Editing a minibinder against ribosomal-protein-alanine N-acetyltransferase

The site on this Hyphomicrobiales enzyme poses a mixed chemical problem. An exposed strand edge offers backbone hydrogen bonds, while the adjoining sheet mingles nonpolar side chains with acids and arginines. The binder, an 80-residue miniprotein, has to accommodate all of these using mainly one strand and one helix. Every structure and outcome here is a model's prediction, not an experimental measurement.

Target sequence: MRIPFMQPRQREFAVGPLTASDLAALAAIHREDFARPWSEEEFHGLLTQDTVFGFTVREVGHGQEAPAGFVLARLVAGEGEILTVAVARASRRQGLGWQLMDAVLRDLHARRAEALFLEVDESNAAALALYRRLGFLQVGRRANYYANARGPAGGALVMRRDLR

Starting binder: MDDDARLVLRFRNRDGDFEVEISRAPDEPDYFVLKEARRRRRDGRTEPWSIYELPPDALRAALNRLLAWLRARGFRLAAA

This is the structural model for those sequences.
């Protein structure tokens, strides 16, 4: 008798506030995908600013394991900004980017922020699709230049989510 | 006259200079061009620079971020 399918165990993740105890994990996750990753000291410097906040996401049932992802944001004068968002490679395709960004959007909405801005590499199709699903619209662009280059060497879209 | 809607700010710290230029976008009403560039004092290299094209609210948000970044790294405004 052939069993037609098997149901793998579902991984569950929970979002919580980001704290200084997470600094080493933030730096490790950031290092996975960024050409110029931020150091633990740079993350510490950001977290000492009272305008900066963030969230982590952790797998449920794994006790004291490090975060699987995080987001850092800033709120100044009613305008929010994503500073960085990262998901560990081992925990990708679990909807974690959505959960982290949704947590920021809910927090900013509760604080009556007017808008949330971010920059995203124009070649990052997955992030662009995520941000469009979250209601972000392109409002601007950044072009990058290097010495001796003939024209731009890459760029990012500047996107805005209206929060009222 | 009307063509001098160009603002240039220069900042300096122990490691080098940072220049910001803001002007009106030539092809899009109510948009601005923000250009930023850094030059390191030690070796004279200009790091990669960026040119943004932004509406006013996005420009204000970008400037707030830039000023916080500059302050954190000890940049001080230099004479224009």
């Amino acid at each position: 008798m052939r069993i037609p399918f098997m149901q793998p165990r579902q991984r569950e993740f929970a979002v919580g506030p980001l704290t200084a105890s997470d600094l080493a994990a933030l730096a490790a996750i950031h290092r996975e995908d960024f050409a110029r990753p931020w150091s633990e000291e740079e993350f510490h410097g950001l977290l000492t600013q009272d305008t900066v906040f963030g969230f982590t996401v952790r797998e449920v049932g794994h006790g004291q394991e490090a975060p699987a992802g995080f987001v850092l944001a800033r709120l100044v004068a009613g305008e929010g900004e994503i500073l960085t968002v990262a998901v560990a490679r081992a925990s990708r395709r679990q909807g974690l980017g959505w959960q982290l960004m949704d947590a920021v959007l809910r927090d900013l909405h509760a604080r009556r922020a007017e808008a949330l801005f971010l920059e995203v590499d124009e070649s990052n199709a997955a992030a662009l699709a995520l941000y469009r699903r979250l209601g972000f619209l392109q409002v601007g662009r950044r072009a990058n230049y290097y010495a001796n280059a003939r024209g731009p060497a890459g760029g990012a879209l500047v996107m805005r989510r209206d929060l009222r | 006259m009307d063509d001098d809607a160009r603002l240039v700010l220069r900042f300096r710290n122990r490691d080098g200079d940072f220049e910001v230029e803001i002007s009106r976008a030539p092809d899009e009403p109510d948009y601005f061009v923000l250009k930023e560039a850094r030059r390191r004092r030690r070796d004279g290299r200009t790091e990669p620079w960026s040119i943004y094209e932004l509406p006013p609210d996005a420009l204000r948000a970008a400037l707030n971020r830039l000023l916080a970044w500059l302050r954190a790294r000890g940049f001080r405004l230099a004479a224009a």

Each variant is made from, and compared with, the best design so far, called the incumbent. Residues belong to the binder unless marked as the target's.

1. W49->I + R60->N is predicted to be harmful, so the starting design remains the incumbent. W49, on the binder's pairing strand, lies against target Y145 and Y146, while R60, on the helix, forms a salt bridge with target E79. Losing a broad aromatic face or a positive charge could each matter, but the variant cannot be placed reliably enough to tell.

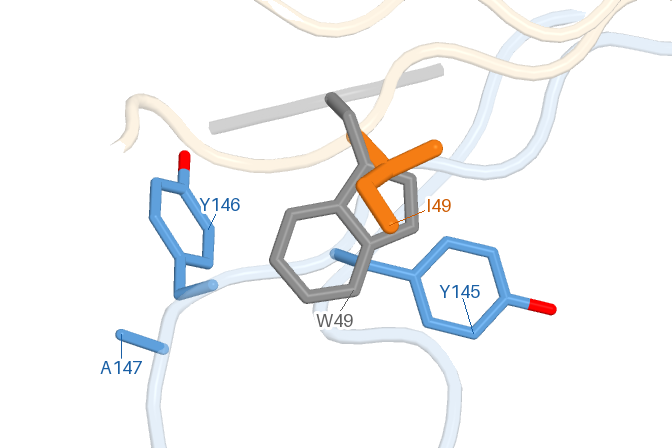
W49->I is overlaid on the earlier design's pose near target Y145, Y146 and A147, with the old side chain gray, the new one orange and target residues blue. Throughout, dashed lines are the polar contacts of just the one model drawn; a bond that most other predictions lack is treated as absent in the text.

2. With R65->F + W69->D, the modelled interaction gets much stronger, and this variant becomes the incumbent. On the helix, R65 formed salt bridges with target E81 and E119; F65 instead nestles among target V76, E79, G80, E81 and F117. W69 had no consistent partner, whereas D69 pairs with target R74. The ring plausibly covers nonpolar surface while the acid complements a nearby charge, though their shares of the gain are unknown.

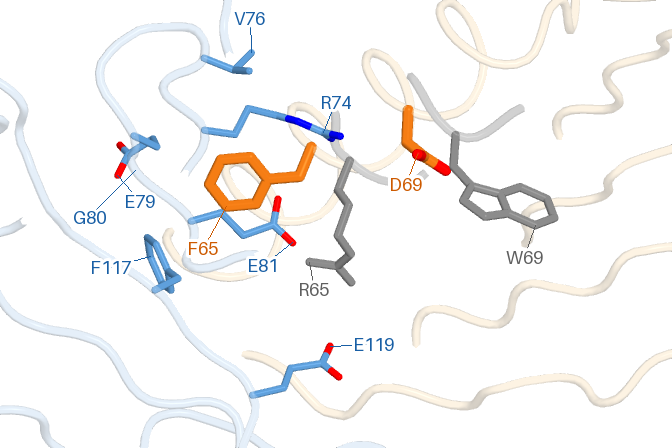
R65->F + W69->D is shown with target R74, V76, E79, G80, E81, F117 and E119.

3. P48->V + Y52->F + F65->I makes the modelled interaction far weaker and is discarded. In the incumbent, loop residue P48 touches target Y146, and strand residue Y52 hydrogen-bonds to target E119. The edits remove proline's rigidity, that tyrosine's hydroxyl and the ring at 65. With no trustworthy pose for the variant, the cause stays open.

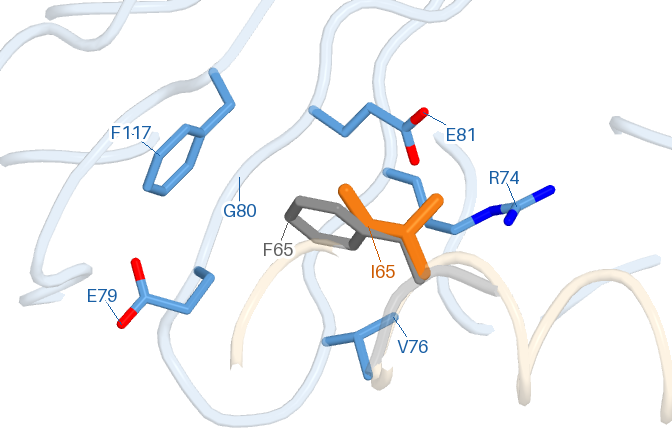
F65->I is overlaid on the earlier design's pose among target V76, E79, G80, E81 and F117.

4. P55->E is predicted to be helpful and is carried forward. This loop position, between strand and helix, keeps its contact with target V139 and adds a backbone hydrogen bond to it. Proline lacks an amide hydrogen, so replacing it plausibly lets the strand pairing extend. A58 also reaches target V139, although Y31 loses its hydrogen bond there and T46 and A61 each give up some contact.

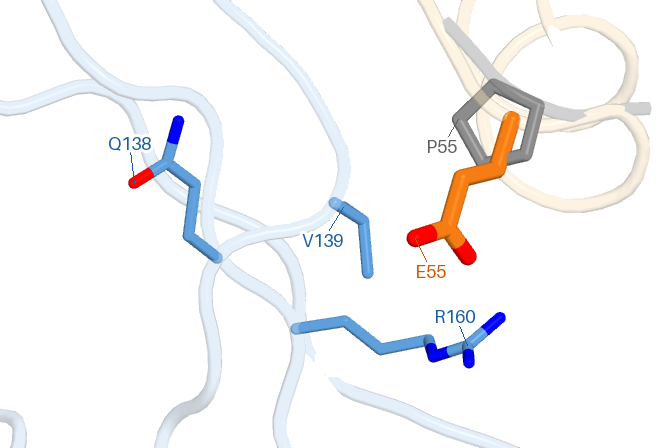
P55->E is shown beside target Q138, V139 and R160.

5. Under E55->V + A61->K, the modelled interaction weakens sharply, and the incumbent stands. V55 preserves the backbone bond to target V139. On the helix, A61 touched target F117; the longer lysine also reaches target E79, while F65 loses target F117 and A68 loses target V76. Crowding at 61 may shift the helix, but neither edit is tested alone.

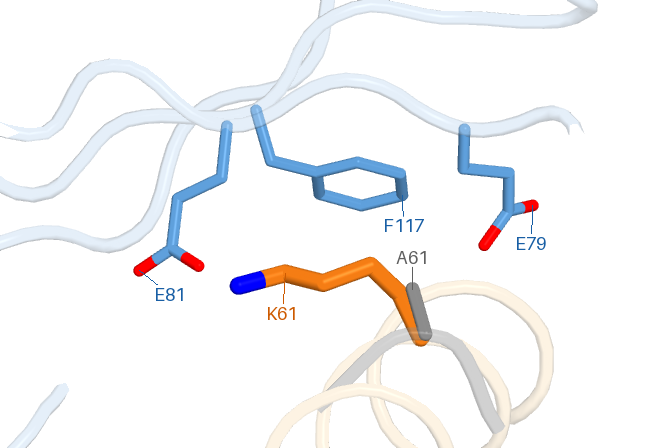
A61->K is shown with target E79, E81 and F117.

6. A68->H is predicted to be harmless but no real improvement, and is not adopted. Alanine at this helix position touched target V76. Histidine keeps that contact, leans on target T51 and hydrogen-bonds to target Q49 and T51. Such bonds may only repay the cost of displacing water from polar groups.

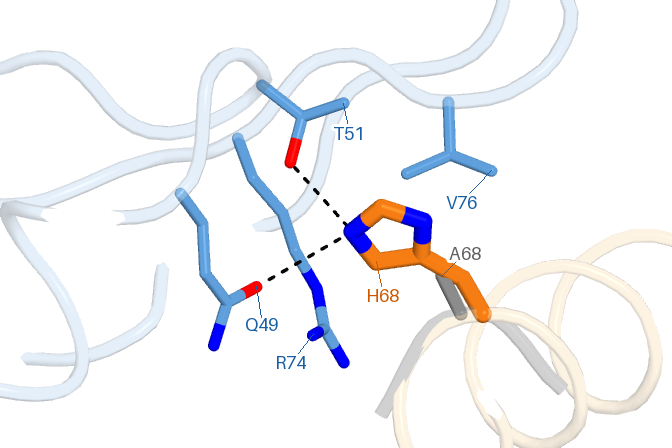
A68->H is shown near target Q49, T51, R74 and V76.

7. A62->R + A68->H + A72->V strengthens the modelled interaction, and all three edits enter the incumbent. H68 makes the same contacts as in variant 6, and V72 meets target Q49, as alanine did, with a larger nonpolar group. R62 replaces a residue with no regular partner and sits near target R74, a seemingly unfavorable pairing of like charges. Since H68 alone changed little, the other helix edits or the combination presumably matter, but the contacts do not show how.

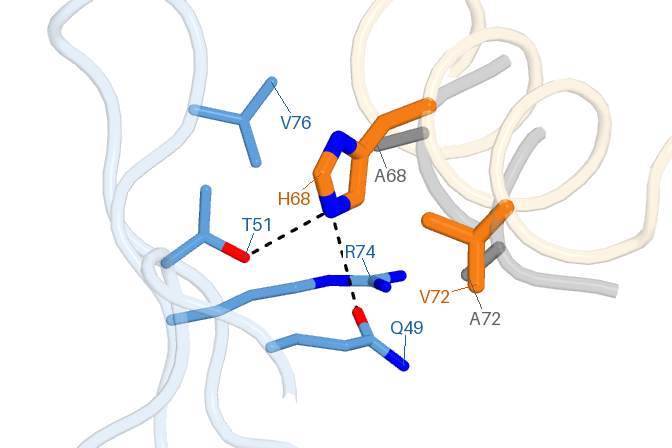
A68->H and A72->V are shown with target Q49, T51, R74 and V76.

8. For I51->Q + E53->Y + F65->K, the modelled interaction gets weaker, so nothing is kept. Both strand positions retain their backbone bonds, but Y53 cannot keep the salt bridge from E53 to target R141. K65 hydrogen-bonds to the backbone of target G80 yet no longer touches target E79 or F117. W49 and V72 also lose contacts. Poorer coverage of the patch beneath 65 is one likely contributor.

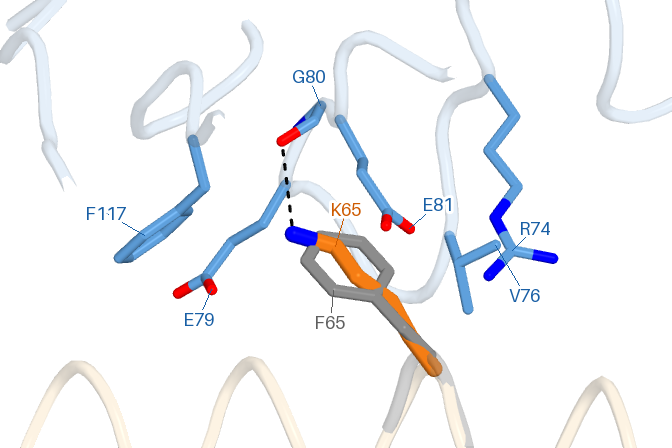
F65->K is shown among target V76, E79, G80, E81 and F117.

9. Y52->W leaves the modelled interaction about the same, and tyrosine stays. Tryptophan rests against the same target residues, E119, R142 and V158, without the hydrogen bond to target E119. That bond appears dispensable, at least when a larger ring fills the space.

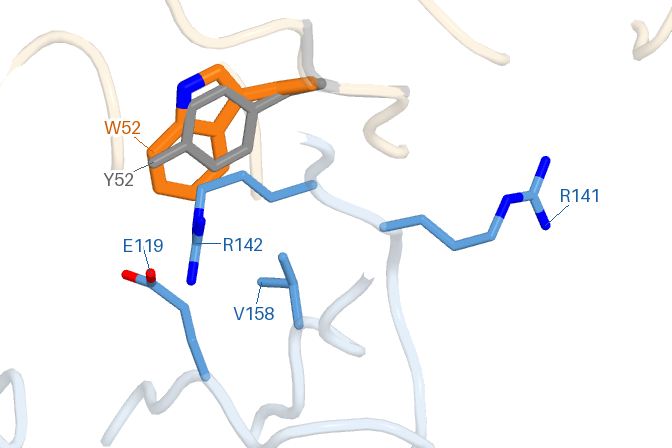
Y52->W is shown with target E119, R141, R142 and V158.

10. S50->T + I51->V is predicted to be harmless, with no gain to carry forward. T50 keeps serine's hydrogen bond to target N144 and its contact with target R142. V51, like isoleucine, pairs with the backbone of target A143 and touches target Y145. Both are conservative replacements well suited to a strand.

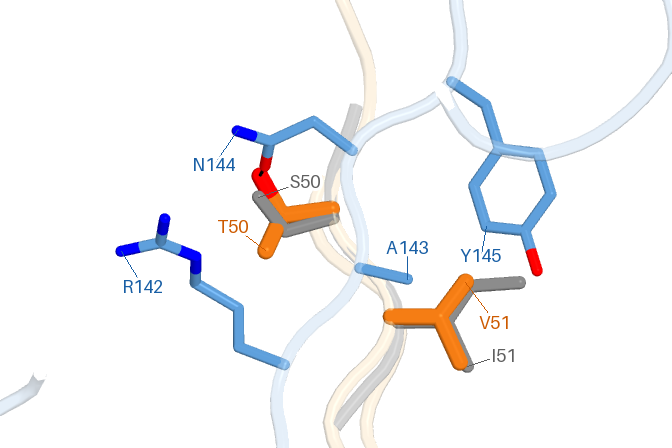
S50->T + I51->V is shown along target R142, A143, N144 and Y145.

11. Y31->T + R60->L + A61->H is predicted to be harmful and is set aside. Loop residue Y31 only grazed the target, and threonine has no lasting contact. L60 forfeits the salt bridge to target E79, which H61 now hydrogen-bonds instead. F65 again loses target F117, and H68 loses target T51. The echo of variant 5 suggests that bulk at 61 disturbs the helix, though the missing charge may also count.

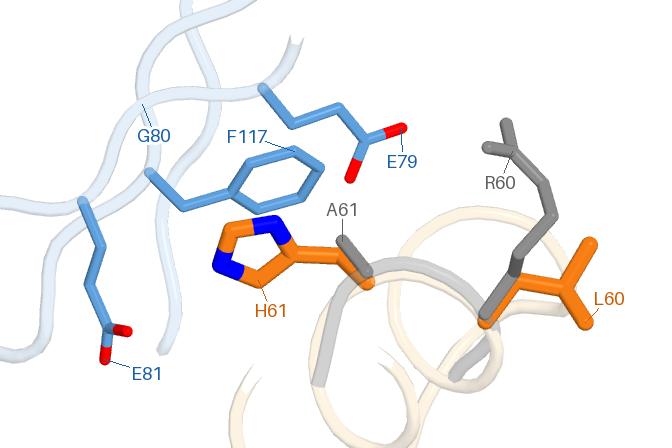
R60->L and A61->H are shown beside target E79, G80, E81 and F117.

12. E28->Y makes no appreciable difference to the modelled interaction and is not retained. The loop glutamate only brushed target R141, and tyrosine finds no stable partner. This position seems too peripheral for the added ring to help.

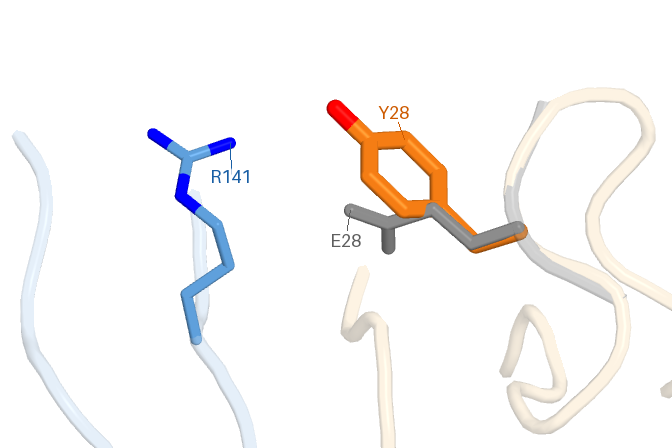
E28->Y is shown with target R141.

13. After E55->D, the modelled interaction is essentially unchanged, and so is the incumbent. The shorter acid keeps both the backbone bond and the contact with target V139, which fits a role that depends little on side-chain length.

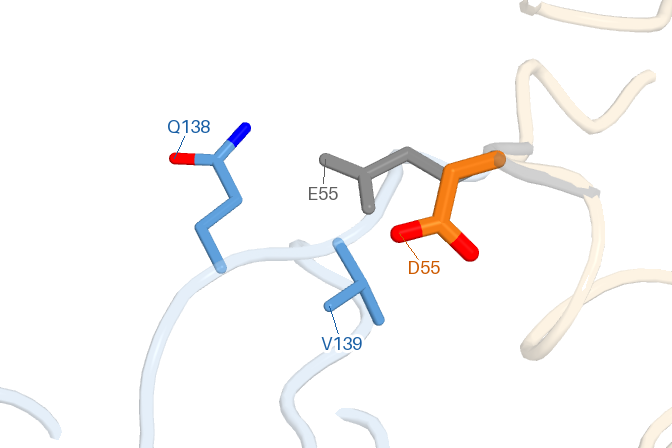
E55->D is shown beside target Q138 and V139.

14. E55->L + F65->R + D69->L is predicted to be very harmful and is dropped. It removes both the ring beside target F117 and the acid paired with target R74, while leucine could in principle still make the backbone bond at 55. That points toward the helix edits, but only tentatively, because no dependable pose emerges.

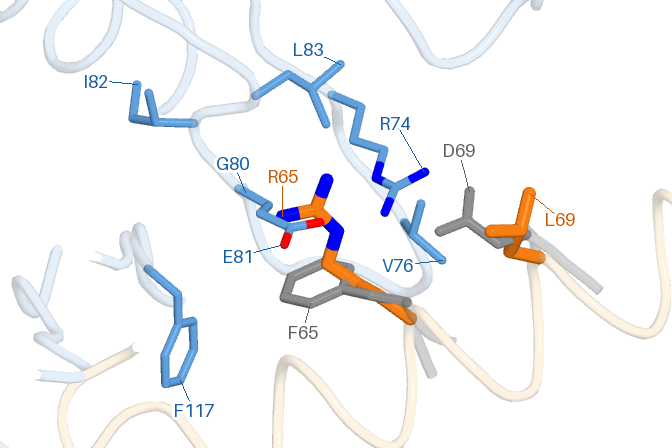
F65->R and D69->L are overlaid on the earlier design's pose near target R74, V76, G80, E81 and F117.

15. With Y52->W + F65->R + H68->R, the modelled interaction gets much weaker, and the incumbent holds. R65 forms a salt bridge with target E81 but abandons the rest of phenylalanine's patch. R68 touches target V76 without histidine's hydrogen bonds, D69 loses target R74, and V72 loses target Q49. Because Y52->W alone was neutral, the two arginines are the likelier cause.

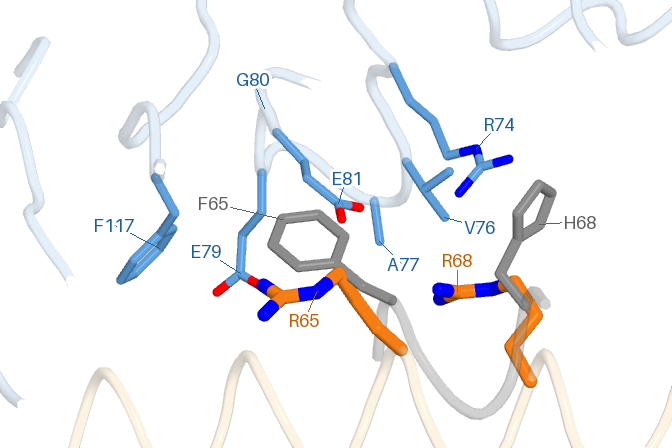
F65->R and H68->R are shown with target R74, V76, E79, E81 and F117.

16. P48->A + E53->D + E55->P is predicted to be harmless overall and is not taken up. A48 still touches target Y146. D53 keeps its backbone bond to target R141 but loses the salt bridge, and P55 gives up its backbone bond to target V139. Meanwhile, Y31 regains its bond to that valine and E47 pairs with the backbone of target A147. These gains may offset the losses, so the benefit seen in variant 4 seems to depend on context.

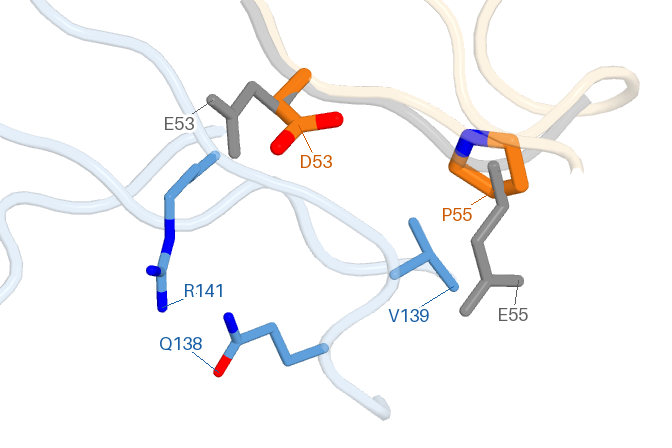
E53->D and E55->P are shown with target Q138, V139 and R141.

The best design overall is variant 7, carrying P55->E + A62->R + R65->F + A68->H + W69->D + A72->V. Its interface is modelled with confidence, and its predicted interaction is far stronger than the starting design's.

Final binder: MDDDARLVLRFRNRDGDFEVEISRAPDEPDYFVLKEARRRRRDGRTEPWSIYELEPDALRARLNFLLHDLRVRGFRLAAA

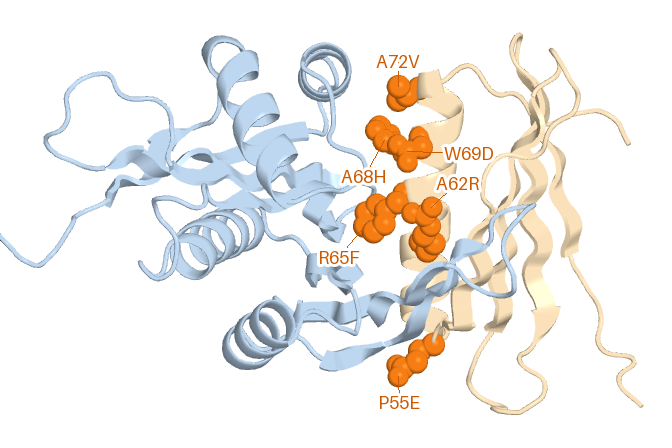
The final complex has the target in pale blue and the binder in pale orange, with side chains that differ from the start as orange spheres.

The predictions favor a binder that pairs a strand with the target's edge and lays a helix across the adjoining sheet. Positions 49, 51 and 53 supply backbone bonds to target Y145, A143 and R141, and an acidic residue at 55 can extend the pairing to target V139. Along that strand, the favored designs have a large aromatic at 49, a small hydroxyl-bearing residue at 50, a branched nonpolar one at 51, and tyrosine or tryptophan at 52.

On the helix, the predictions favor phenylalanine at 65 between target V76 and F117, together with aspartate at 69 facing target R74. Alanine at 61 leaves room, while D57 and R60 complement target R160 and E79. R62, H68 and V72 are supported only as a set. Judging from variants with several edits, the things to avoid are lysine or arginine at 65 despite the nearby acids, bulk at 61, and loss of the charge at 60.